Interviewer: The target is the Tudor domain of the human putative ATP-dependent RNA helicase TDRD12: IVDKHMDLYATLNAEMNEYFKDSNKTTVEKVEKFGLYGLAEKTLFHRVQVLEVNQKEDAWALDDILVEFIDEGRTGLVTRDQLLHLPEHFHTLPPQAVEF

The starting design is a 65-residue minibinder: QLHVNLRLRVDRERGRPRYTLYFYYPPKMKNLAFAWAFYEYAKRFAERNAGNIAVFRRFVARYRQ

Co-folded model of the target and the binder:
């Protein structure tokens, strides 16, 4: 029962959540298309990849940024202030999920 | 070398099935370049075959433990 045991992502996720629980939440200054960031959702932190940056000409800014939750295999709309800098050592593992 | 294991979830919400491939990278996997290459291969395979559940199930079966 492979999916129940510790895999590399379980370790990464635990470390990432520890990292963000402290005062290590740094909002990104510039959002790059295809950039990989942290995102808090409910009680957990996720890796998300930006799919669309909505031209950002909207100063009243819906700030709708389309992201993929690369380890859950879903998409979502988030605001720029929700995106956190994700240290590069959390980038080393490939995505855990792909949806079609 | 250790290999990546796959699982396939099929979700038949209203009218069009959605498929999610989950990747399990063994805790002792040392070759992350291989993990990335396999991820890219599997993603490309899934994109090419998204409309065919039998193909997905056969593909996944080759990488189960």
């Amino acid at each position: 029962i492979v999916d129940k045991h510790m895999d590399l992502y379980a370790t990464l996720n635990a470390e990432m959540n520890e990292y963000f629980k402290d005062s290590n939440k740094t909002t990104v200054e510039k959002v790059e298309k295809f950039g990989l960031y942290g995102l808090a959702e409910k009680t957990l932190f996720h890796r998300v990849q930006v799919l669309e940056v909505n031209q950002k000409e909207d100063a009243w800014a819906l700030d709708d940024i389309l992201v993929e939750f690369i380890d859950e295999g879903r998409t979502g709309l988030v605001t720029r202030d929700q995106l956190l800098h994700l240290p590069e050592h959390f980038h080393t593992l490939p995505p855990q999920a792909v949806e079609f | 070398q250790l290999h990546v294991n796959l699982r396939l979830r099929v979700d038949r919400e209203r009218g069009r099935p959605r498929y999610t491939l989950y990747f399990y990278y063994p805790p002792k996997m040392k070759n992350l370049a291989f993990a990335w290459a396999f991820y890219e291969y599997a993603k490309r395979f899934a994109e090419r075959n998204a409309g065919n559940i039998a193909v997905f199930r056969r593909f996944v079966a080759r990488y189960r433990q």

Where do they meet?

Designer: The binder's second strand makes backbone hydrogen bonds with target Q96, V98, F100 and L8. Its first helix covers target T92 through P95, and both helices reach target F100. All structures and outcomes here are computed, not measured.

Interviewer: The first trial is Y39M. What does that tyrosine touch?

Designer: From the first helix, it rests against target P94, P95 and V98. The variant ranks worse than the start, which remains the working design. Methionine keeps both prolines but loses V98, suggesting that a thin, flexible chain covers this patch less well than a ring.

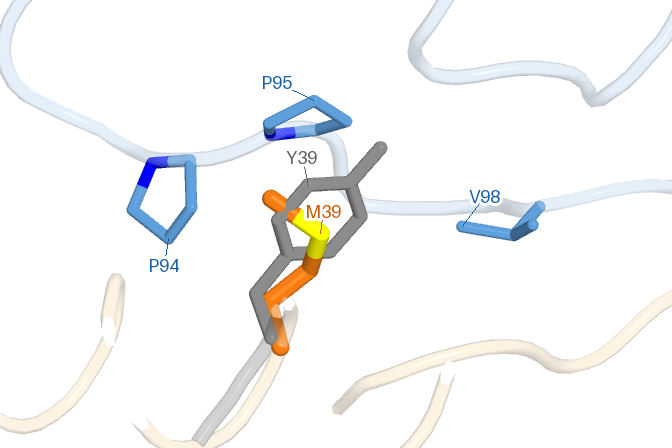
Y39M is shown with the old side chain in gray, the new one in orange, and target P94, P95 and V98 in blue. Here and below, any dashes link polar atoms that lie close in one sampled model; the discussion ignores those that don't recur across predictions.

Interviewer: What about Y19E+Y25L+K43M?

Designer: On the second strand, Y19 pairs with the backbone of target F100, while Y25 pairs with target L8 and nestles among L93, P94 and Q96. Helical K43 grazes target V98 and F100. Predicted binding is greatly reduced. The binder shifts: E19 has no stable partner, L25 pairs with target Q96, and M43 meets target V98. Losing the original strand pairing probably explains the drop, though no single change can be blamed.

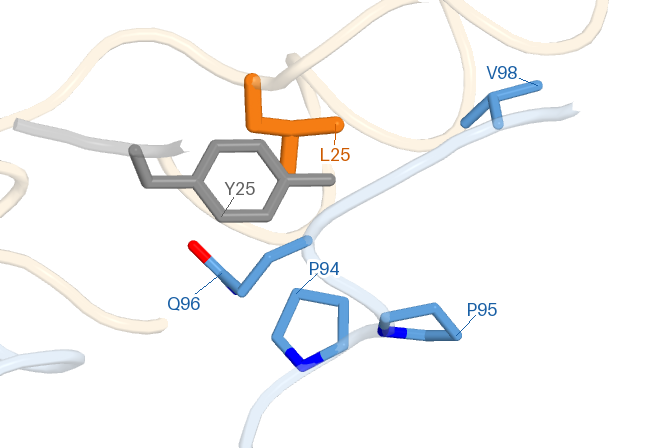
Y25L is shown near target P94, P95, Q96 and V98, with the old binder overlaid on the new pose.

Interviewer: How does Y22F do?

Designer: Y22, on the same strand, lies against target A97. The variant ranks about level and is not kept. Phenylalanine holds that contact, so the hydroxyl seems dispensable.

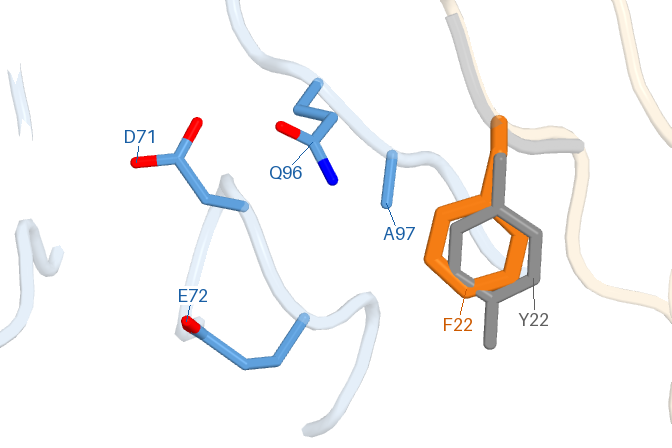
Y22F is shown beside target D71, E72, Q96 and A97.

Interviewer: And Y24F+P27K+L32F?

Designer: Strand residue Y24 brushes target D7, loop residue P27 skims target M6 through L8, and helical L32 contacts target T92. This probably ranks worse, so it is set aside. F24 remains peripheral, K27 hydrogen-bonds to the backbone of target H5 and M6, and F32 moves to target L93. Binder Y25 loses its contacts with target L93 and P95, which may offset those gains.

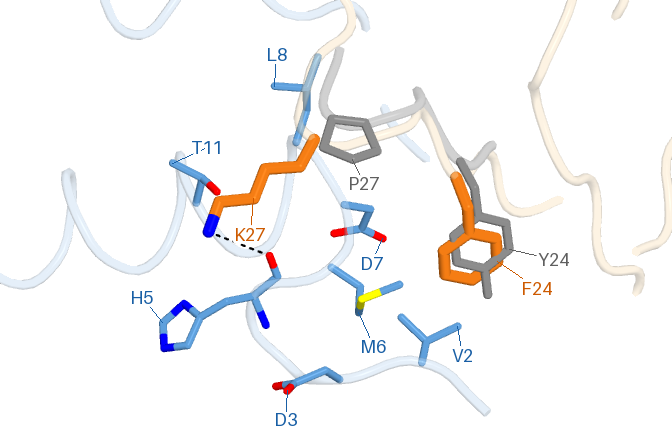
P27K and Y24F are shown with target residues including V2, H5, M6 and D7.

Interviewer: What happens with Y25F+P27E+E47R?

Designer: Besides its packing, Y25 hydrogen-bonds to the backbone of target P95. P27 makes only glancing contact, as does the first helix's E47 with target F100. Predicted binding is essentially unchanged, and the start stays. F25 retains the pairing with target L8 but loses the P95 bond, while E27 and R47 bond to the backbone of target M6 and E99, respectively. Extra contacts do not necessarily raise the rank.

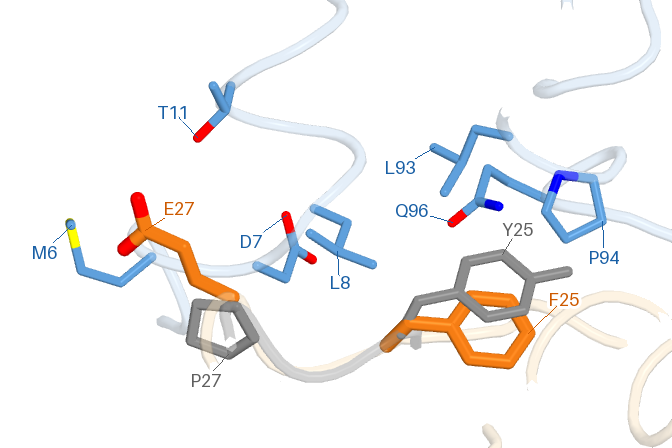
Y25F and P27E are shown with target residues including M6, D7, L8, P94 and Q96.

Interviewer: Next is R18Y+Y19M+Y25Q+P27I.

Designer: R18 forms a salt bridge with target E99, Y19 and Y25 hold the ends of the paired strand, and P27 sits just beyond. The combination scores far below the working design. Y18 moves to target E72 and G73, while M19, Q25 and I27 pair with target V98, M6 and K4. The strand has slipped, as in the other trial removing both tyrosines, so their rings may help set its register.

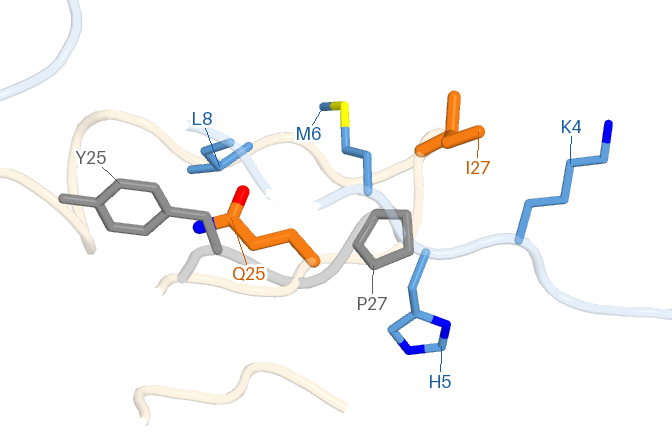
Y25Q and P27I are shown near target K4, H5, M6 and L8, with the old binder overlaid on the new pose.

Interviewer: What does Y25F do alone?

Designer: It removes the hydroxyl from the ring lying between target L8 and P94. The rank is about the same, and the change is not adopted. F25 still touches target L8, P94 and Q96, so the lost bond to P95 appears unnecessary.

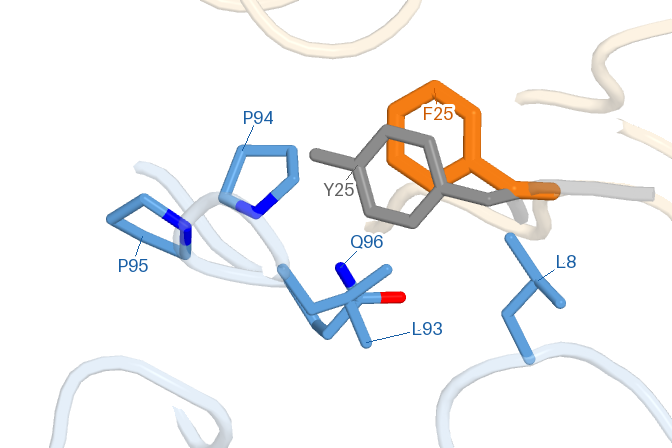
Y25F is shown among target L8, L93, P94, P95 and Q96.

Interviewer: How about N5D+P27E+L32Y?

Designer: N5, on the first strand, has no lasting target contact, P27 has little, and L32 leans on target T92. This underperforms the working design in silico. D5 stays unengaged, E27 gains a salt bridge with target K4, and Y32 spreads over target L8, T92 and L93. Those contacts don't explain the decline, though both trials with an aromatic residue at binder position 32 lean the same way.

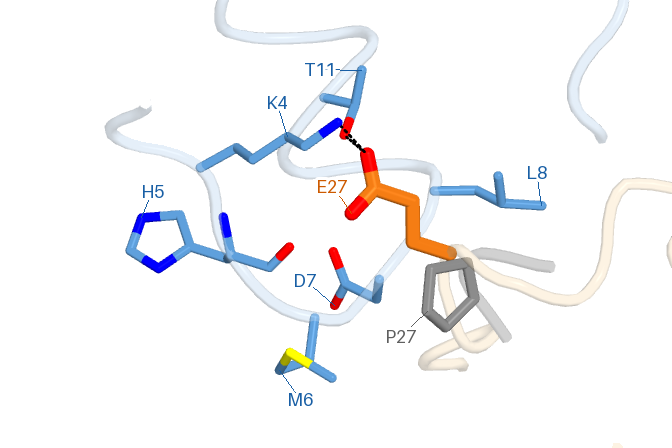
P27E is shown with target residues including K4, M6 and T11.

Interviewer: And T20V+Y22F+E47R+F56V?

Designer: Strand residue T20 lightly touches target E72 and A97 through E99, and Y22 covers target A97. E47 grazes target F100, which F56 contacts from the second helix. The set scores above the start and becomes the working design. V20 lies against target E99, R47 bonds to that residue's backbone, and F22 and V56 keep their partners. Closer engagement of E99 may help, but the credit cannot be divided, and Y22F alone is neutral.

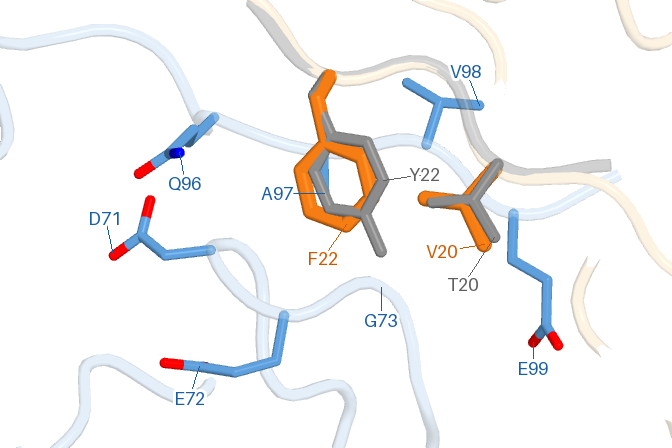
T20V and Y22F are shown with target residues including E72, A97 and E99.

Interviewer: From there, what does V56I do?

Designer: V56 sits against target F100. Predicted binding is about unchanged, so valine stays. Isoleucine makes the same contact, and its extra carbon apparently adds little.

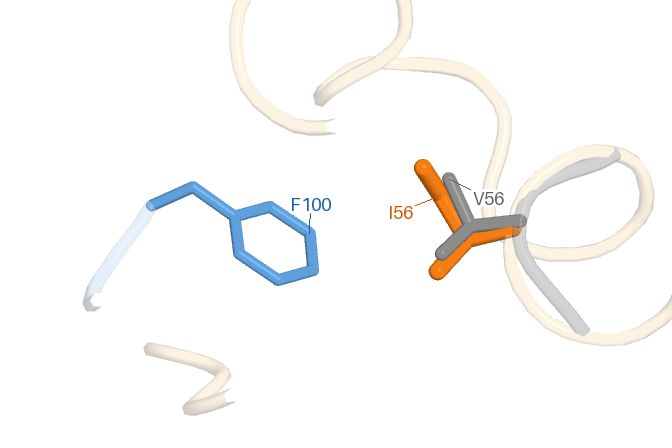
V56I is shown next to target F100.

Interviewer: What about Y25F+P26S+W36L?

Designer: Y25 now contacts target L8 and L93 through P95, and loop residue P26 skims target L8. W36, in the first helix, spans target T92 through P95 and bonds to the T92 backbone. The variant outperforms the working design in silico, and all three changes carry forward. F25 touches target L8 and Q96, S26 stays marginal, and L36 keeps only target P94. Binder P27 settles against target M6 and D7, so the loop may sit better, though the responsible change is unclear.

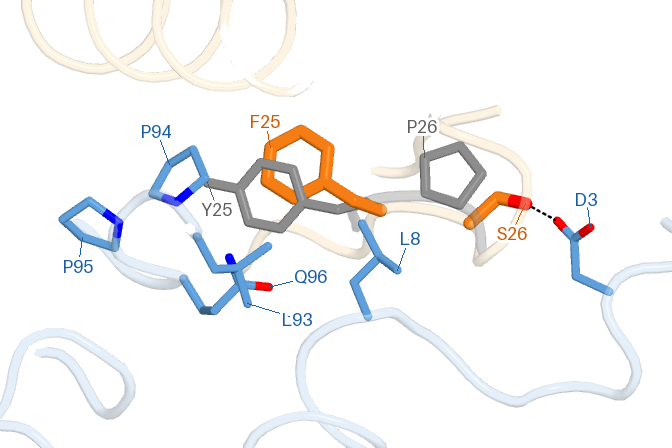
Y25F and P26S are shown with target residues including L8, P94 and Q96.

Interviewer: How does Y39K fare?

Designer: Y39 still covers target P94, P95 and V98. The change ranks far worse and is dropped. Lysine retains only P95, and binder F25 and M29 lose their packing against target L8. As with methionine, the missing ring probably matters, and a charge on this nonpolar patch may add to the cost.

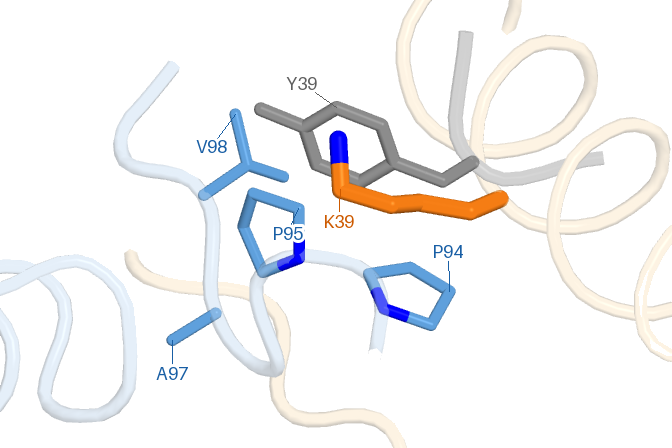
Y39K is shown beside target P94, P95, A97 and V98.

Interviewer: And Y39L+K43W+A46I+A50L?

Designer: Along the first helix, Y39 occupies that patch, K43 now contacts target V98, and A46 meets target F100, which loop residue A50 just reaches. Predicted binding is sharply reduced, and the working design stands. The binder cannot be placed reliably, so there are no new contacts to interpret. Ring loss and crowding by larger side chains are both possible causes.

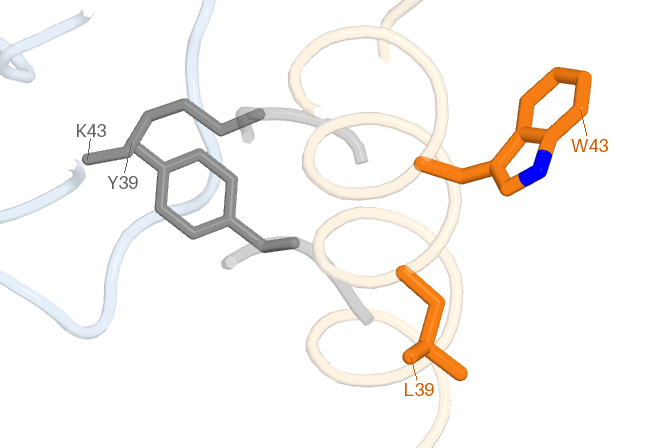
Y39L and K43W are shown with the old binder overlaid on the new pose and no target residue near enough to draw.

Interviewer: What does D11R do?

Designer: D11, on the first strand, has no consistent target partner. Predicted binding is improved, and the change is kept. Arginine forms a salt bridge with target E99 and hydrogen-bonds to the backbone of target E72 and G73. Its length and positive charge likely suit this acidic area better than a short, negative aspartate.

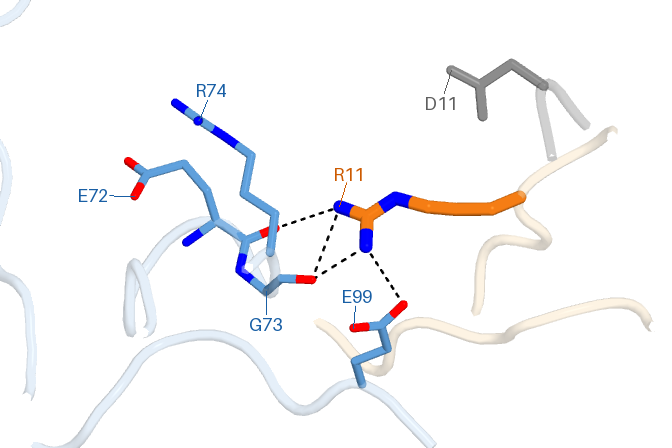
D11R is shown near target E72, G73, R74 and E99, with the old binder overlaid on the new pose.

Interviewer: Which design ranks best overall?

Designer: The one carrying D11R+T20V+Y22F+Y25F+P26S+W36L+E47R+F56V: QLHVNLRLRVRRERGRPRYVLFFYFSPKMKNLAFALAFYEYAKRFARRNAGNIAVVRRFVARYRQ

It scores far above the start, and its interface is predicted with confidence.

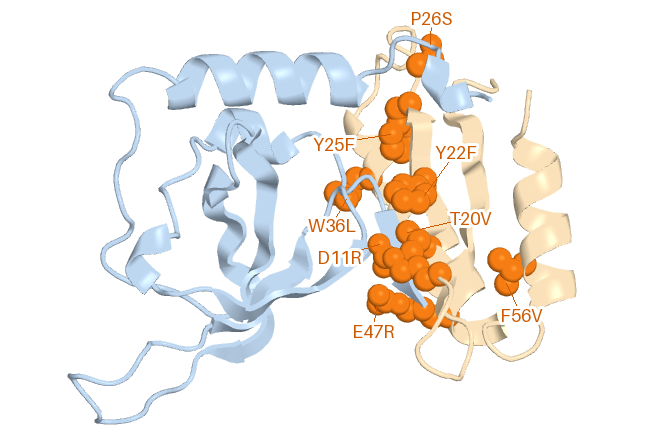
The whole final complex is shown with the target in pale blue, the binder in pale orange, and side chains that differ from the start as orange spheres.

Interviewer: So what does this target want from a binder?

Designer: The predictions favor a strand whose positions 19, 21, 23 and 25 pair with target F100, V98, Q96 and L8. They favor keeping rings at binder positions 19 and 25, with hydroxyls optional at 22 and 25. Tyrosine is preferred at binder position 39, over target P94, P95 and V98, and arginine at 11, joining binder R18 and R47 around target E99. Nonpolar binder residues L8, A46, I53 and V56 surround target F100, and leucine suffices at 36 alongside its accompanying changes.

They disfavor methionine or lysine at 39 and combinations that shift the strand's register. Aromatic residues at 32 and added bulk at 43, 46 and 50 also deserve caution, though that evidence comes only from grouped changes.